Scientist: The target is the hypervirulence associated protein TUDOR domain-containing protein from Aureobasidium: MPLVIPGMQSNGGDDKTSKWMDQLMGKKLGESNDNVTFAKKDLPQQHRVVKGDSMMTMDHNPDRLNIHVGDDGTVHKVTHG

The starting antibody Fv is: VH: EVQLVESGGGLVQPGGSLRLSCAASGFTSSHRQMHWVRQAPGKGLEWVAYINKDLKLKSYADSVKGRFTISADTSKNTAYLQMNSLRAEDTAVYYCARVGVYSGVSLAYWGQGTLVTVSS VL: DIQMTQSPSSLSASVGDRVTITCRASQSSDYYLAWYQQKPGKAPKLLIYSATTLQSGVPSRFSGSRSGTDFTLTISSLQPEDFATYYCQQLSGNSVTFGQGTKVEIK

The predicted pose of the binder on its target:
Amino acid sequence: MPLVIPGMQSNGGDDKTSKWMDQLMGKKLGESNDNVTFAKKDLPQQHRVVKGDSMMTMDHNPDRLNIHVGDDGTVHKVTHG
Amino acid sequence: EVQLVESGGGLVQPGGSLRLSCAASGFTSSHRQMHWVRQAPGKGLEWVAYINKDLKLKSYADSVKGRFTISADTSKNTAYLQMNSLRAEDTAVYYCARVGVYSGVSLAYWGQGTLVTVSS
Amino acid sequence: DIQMTQSPSSLSASVGDRVTITCRASQSSDYYLAWYQQKPGKAPKLLIYSATTLQSGVPSRFSGSRSGTDFTLTISSLQPEDFATYYCQQLSGNSVTFGQGTKVEIK
């Protein structure tokens, strides 16, 4: 069973990640907002974009938003760390 | 369990107004991104409107621009469709719908619909 | 705005048949395409998103494909529960457009 099932109640521990998943998943990053694009200017100051299977650094920053994009630029995973 | 429940449909005369509500429950985030889609009796699906409240983004089908207003109250997990200057061709079942986490930008969750009848 | 021309508008088929439904977009561009199934009196159900990706819980007899501006939904072996109306949907910057629908009826 996948751990992330839409409709499961959150106990608050993943609220900030869940809000960003809601806004970013399935969209591309771009210059303006629309139905399928999220504007880069609206991302939090502490973020990074992770492409493909690139290794992330081993440092841990709980406030940093990690935005994982596929080859076509579509966001498929959002984490903090 | 995830649920979307529409309400506020009914019979109204041409030129009248109605306000539809879409109450969401079981989602991990507030009702910040949602769509309204309608279906006239015996006809196909027609998209009506979209809102992303956090981005202050609203979008409407040409057929309803200037007459309908979409809004959301995230504290109540509810989205609204204010329908003004109603016409006979607005008669339809109105669905609210929302993207899923893993469905891209496609509508994984739908309510049961609420019927709006615009008739003299 | 992108128009979606869905064909056929209806078809008759028997259980076990291979069924193919096509949507053609009016423009070549990046857009997101989904397929929905709707039974009478019920809300639509998402089958396929991003043109080819099967939604969780949807049987593997359903598949989607793309060739340029042509998008195809295939049911490899029609089952009794598959008699329904099918819609394609595109999503682009400021608009969402459904195809006209294809009613799949028992022969």

Colleague: The structures and binding outcomes are all computed predictions, not measurements.

Scientist: Numbering each chain sequentially, what about HC Q to H at position 33 with LC S to N at position 95? The glutamine hydrogen-bonds to target D22 and K27; the serine grazes target N35.

Colleague: That candidate is a poorer predicted binder, with no reliable pose. Histidine may not reproduce glutamine's bonds, though either edit could be responsible.

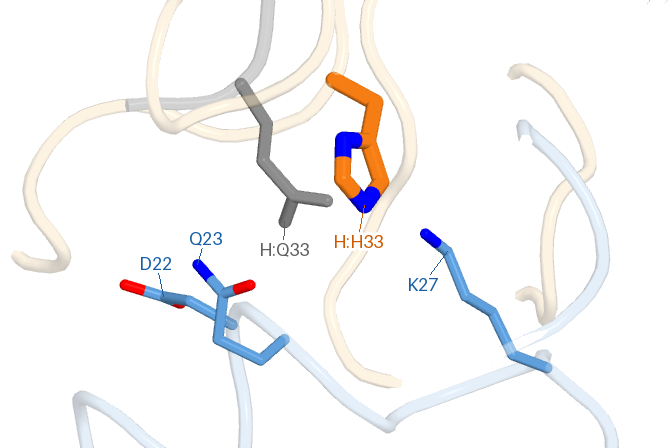
HC Q to H at position 33 near target D22, Q23 and K27, with the old side chain gray, the new orange and the target blue. Only one of the repeated predictions is pictured each time, with dashes for its possible hydrogen bonds; a bond that most other predictions lack is treated as absent in the text.

Scientist: And HC S to H at position 59, where serine brushes target N35?

Colleague: It is a better predicted binder and becomes the parent. Histidine also only brushes N35, so the contacts don't explain the gain.

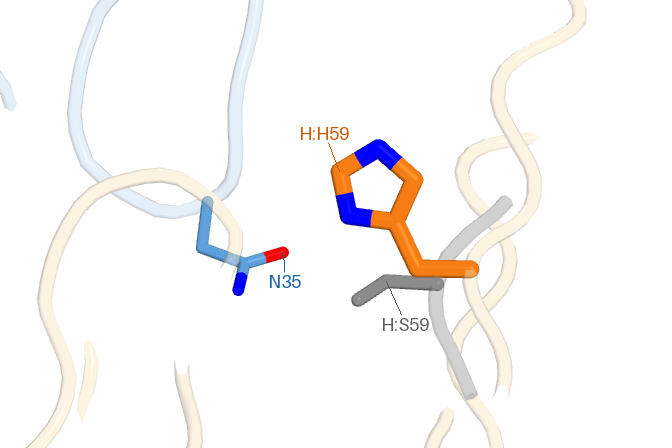
HC S to H at position 59 beside target N35.

Scientist: HC G104 lightly touches target M25 and G26. What does G to A at position 104 do?

Colleague: It makes a far poorer predicted binder, with an uncertain placement. Perhaps even a methyl group crowds the target, or the loop needs glycine's backbone freedom.

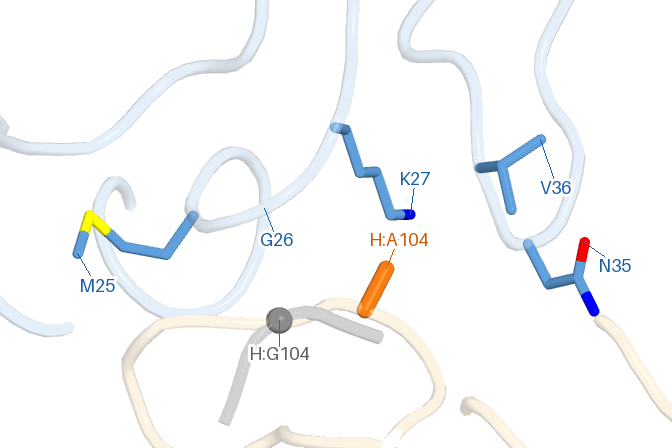
HC G to A at position 104 near target M25, G26 and K27.

Scientist: What about HC V to N at position 101 with LC S to V at position 92? The valine rests against target M21 and M25; the serine skims target V36.

Colleague: This is a much poorer predicted binder, lacking a dependable pose. A polar amide plausibly suits those methionines badly, but the edits aren't separated.

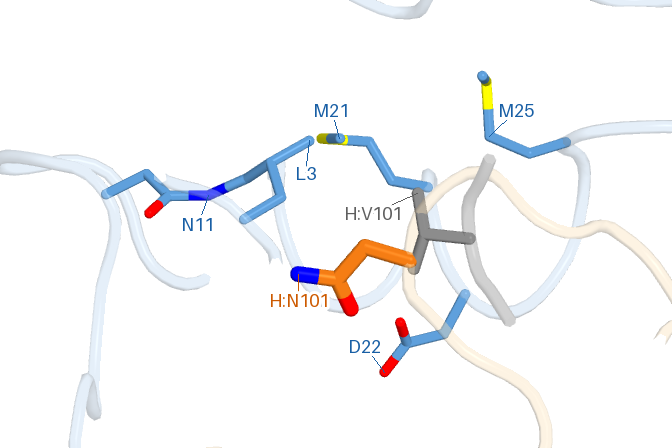
HC V to N at position 101 near target M21 and M25.

Scientist: Take LC G to F at position 93 and V to S at position 96. The glycine's backbone hydrogen-bonds to target N35, which the valine just reaches.

Colleague: Together they give a far poorer predicted binder and no trustworthy pose. A bulky ring could disrupt that close backbone approach, though the serine may contribute.

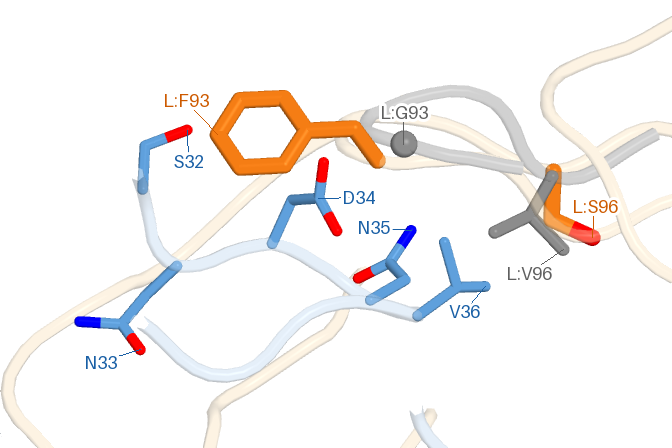
LC G to F at position 93 and V to S at position 96, overlaid on the parent's pose near target N35.

Scientist: How about HC Y to I at position 50 and L to Y at position 55? The tyrosine lies against target N35, the leucine against target N33 and F38.

Colleague: The candidate is a poorer predicted binder, and its pose is unresolved. Losing the flat ring or enlarging the leucine might each spoil the fit.

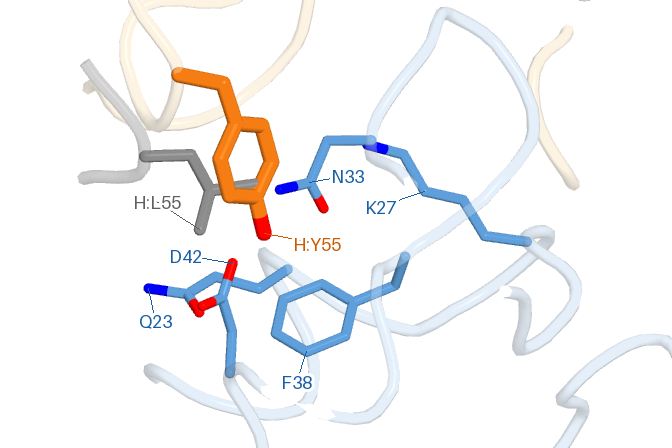
HC L to Y at position 55 near target N33 and F38.

Scientist: Suppose HC takes G to S at position 26, which has no stable target contact, and G to L at position 104, by target M25 and G26.

Colleague: We get a much poorer predicted binder that the model cannot place reliably. Since alanine alone also hurts at 104, that edit is the likelier cause.

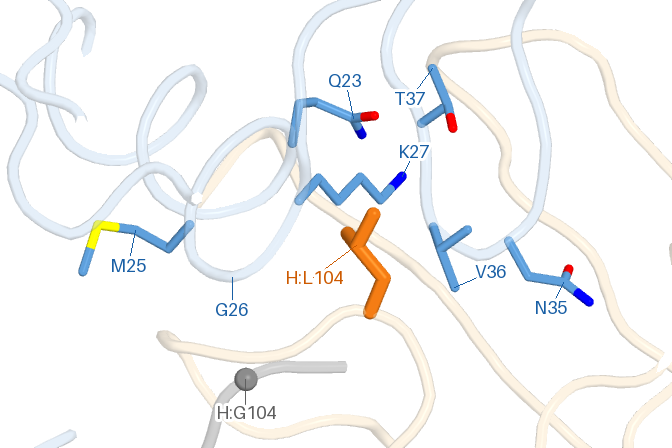
HC G to L at position 104, overlaid on the parent's pose near target M25, G26 and K27.

Scientist: And HC F to L at position 27 with Y to V at position 102? The phenylalanine makes no lasting target contact; the tyrosine covers target M21 and M25.

Colleague: That pair yields a poorer predicted binder, without a settled pose. Valine may cover the methionines less well, or the phenylalanine may support its own loop.

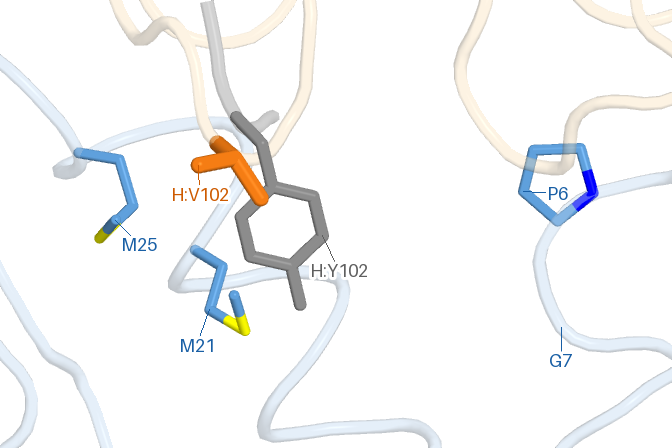
HC Y to V at position 102 near target M21 and M25.

Scientist: LC Y32 and L91 both lean on target V36, and the leucine also on target N35. What about Y to L at position 32 and L to G at position 91?

Colleague: The result is a far poorer predicted binder with no clear pose. Shrinking both at once probably strips too much packing from V36.

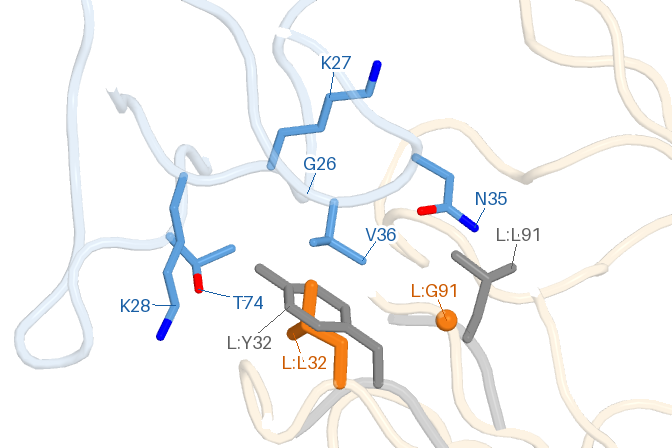
LC Y to L at position 32 and L to G at position 91 near target N35 and V36.

Scientist: What happens with HC N to R at position 52 and D to R at position 54? Both old residues hydrogen-bond to target Q23.

Colleague: This is a better predicted binder and the new parent. HC R52 hydrogen-bonds to the backbone of target Q23, D34 and T37, while HC R54 lies against Q23. The pose shifts, adding bonds from HC Q33 and Y50 to target N35 and from HC G104 to target K27, while HC V101 loses its methionine packing. The added bonds may outweigh placing positive charges near target K27 and K19, but neither arginine earns the credit alone.

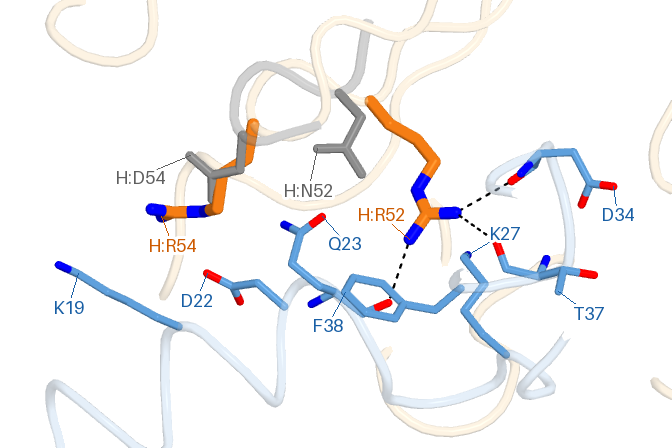
HC N to R at position 52 and D to R at position 54 near target K19, Q23, K27, D34 and T37.

Scientist: HC Q33 now hydrogen-bonds to target K27 and N35. What about Q to F at position 33?

Colleague: That gives a far poorer predicted binder, its pose in doubt. Phenylalanine's ring cannot make those bonds, which likely explains the drop.

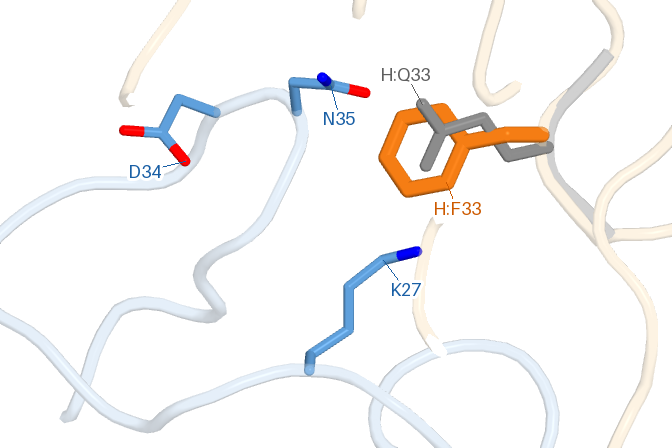
HC Q to F at position 33, overlaid on the parent's pose near target K27 and N35.

Scientist: And LC Y to M at position 32? The tyrosine sits against target K28 and V36 and hydrogen-bonds to target T74.

Colleague: It comes out a poorer predicted binder. The pose changes, with methionine meeting target M25 and H76 instead. The tyrosine presumably helps fix the parent's orientation.

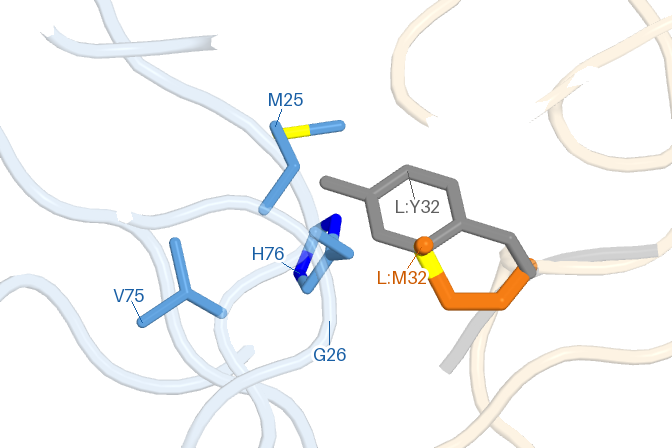
LC Y to M at position 32 near target M25 and H76, with the parent overlaid on the new pose.

Scientist: What of HC V to W at position 101 with LC L to A at position 91? The valine now only grazes target M25 and G26, the leucine target N35 and V36.

Colleague: They make a better predicted binder, which becomes the parent. Tryptophan spreads across target V4, M21, D22 and M25, while alanine keeps the light contacts. HC R54 gains a salt bridge to D22, HC R32 trades its own for bonds to the D22 and M25 backbone, and LC S92 loses a bond to N35. Covering that largely nonpolar patch probably helps, although tryptophan isn't tested alone.

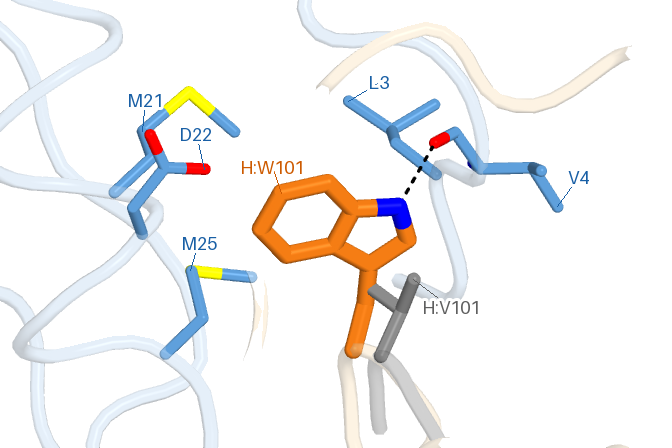
HC V to W at position 101 near target V4, M21, D22 and M25.

Scientist: How does HC F to D at position 27 fare, where phenylalanine has no persistent target contact?

Colleague: It is a much poorer predicted binder, with no convincing pose. Target contacts don't explain this; the ring may brace its loop in a way a charged side chain cannot.

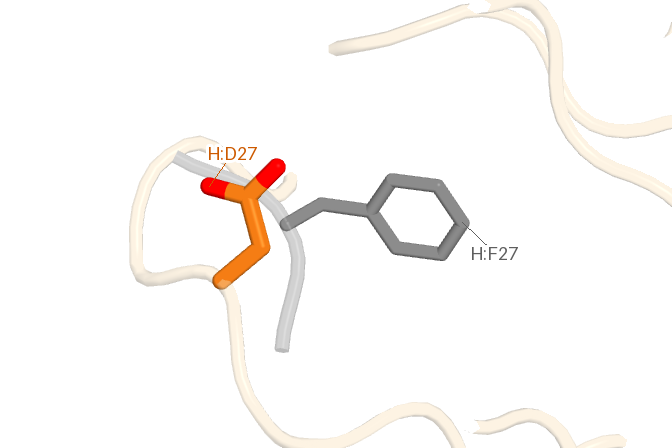
HC F to D at position 27, with no target residue close enough to draw.

Scientist: What about HC S to F at position 29 and R to N at position 52? The serine hydrogen-bonds to target D22, the arginine to the backbone of target Q23, D34 and T37.

Colleague: The candidate is a far poorer predicted binder. In a shifted pose, phenylalanine just brushes target M8 and asparagine target K27, while HC G104 and LC N94 lose their bonds to the target. Both edits remove hydrogen bonds, so both may contribute.

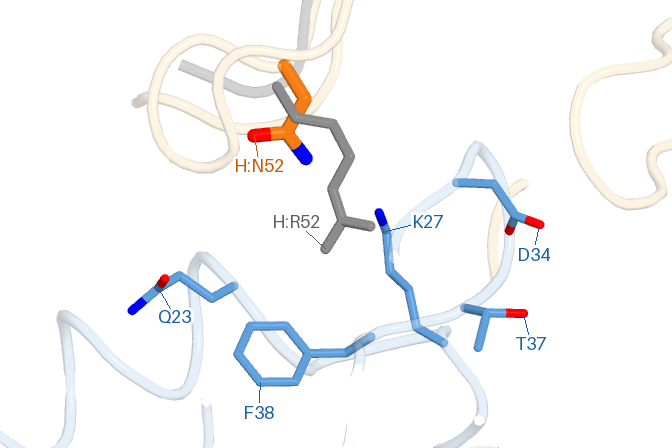
HC R to N at position 52 near target Q23, K27, D34 and T37.

Scientist: Which design is best overall?

Colleague: The last parent, a far better predicted binder than the start, with a confidently modelled interface. It carries HC H59, R52, R54 and W101, plus LC A91: VH: EVQLVESGGGLVQPGGSLRLSCAASGFTSSHRQMHWVRQAPGKGLEWVAYIRKRLKLKHYADSVKGRFTISADTSKNTAYLQMNSLRAEDTAVYYCARVGWYSGVSLAYWGQGTLVTVSS VL: DIQMTQSPSSLSASVGDRVTITCRASQSSDYYLAWYQQKPGKAPKLLIYSATTLQSGVPSRFSGSRSGTDFTLTISSLQPEDFATYYCQQASGNSVTFGQGTKVEIK

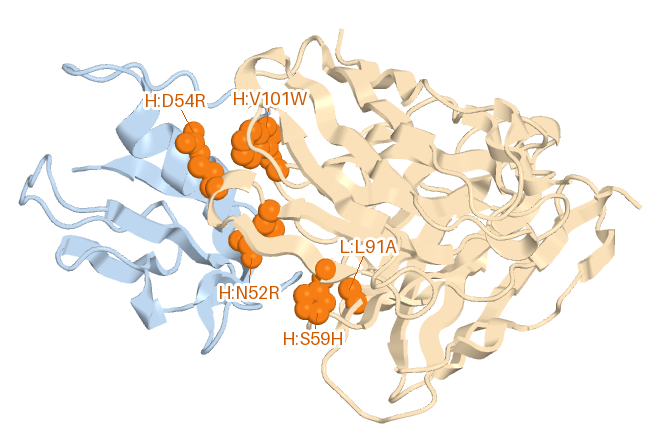
The final complex, with the target pale blue, the binder pale orange and side chains that differ from the start as orange spheres.

Scientist: So what does this target want from a binder?

Colleague: The predictions favor aromatics at HC 101 and 102 over the nonpolar patch around target M25, and long hydrogen-bond donors at HC 32, 52 and 54 around target D22 and Q23, with HC S29 also bonding to D22. HC Q33, Y50 and LC N94 hydrogen-bond to target N35, LC Y32 and HC V105 cover target V36, and HC L55 meets target F38.

They also favor keeping HC G104 and F27 and, less certainly, LC G93. They disfavor a side chain at HC 104, a nonpolar ring at HC 33, a charge at HC 27 and losing the tyrosine at LC 32.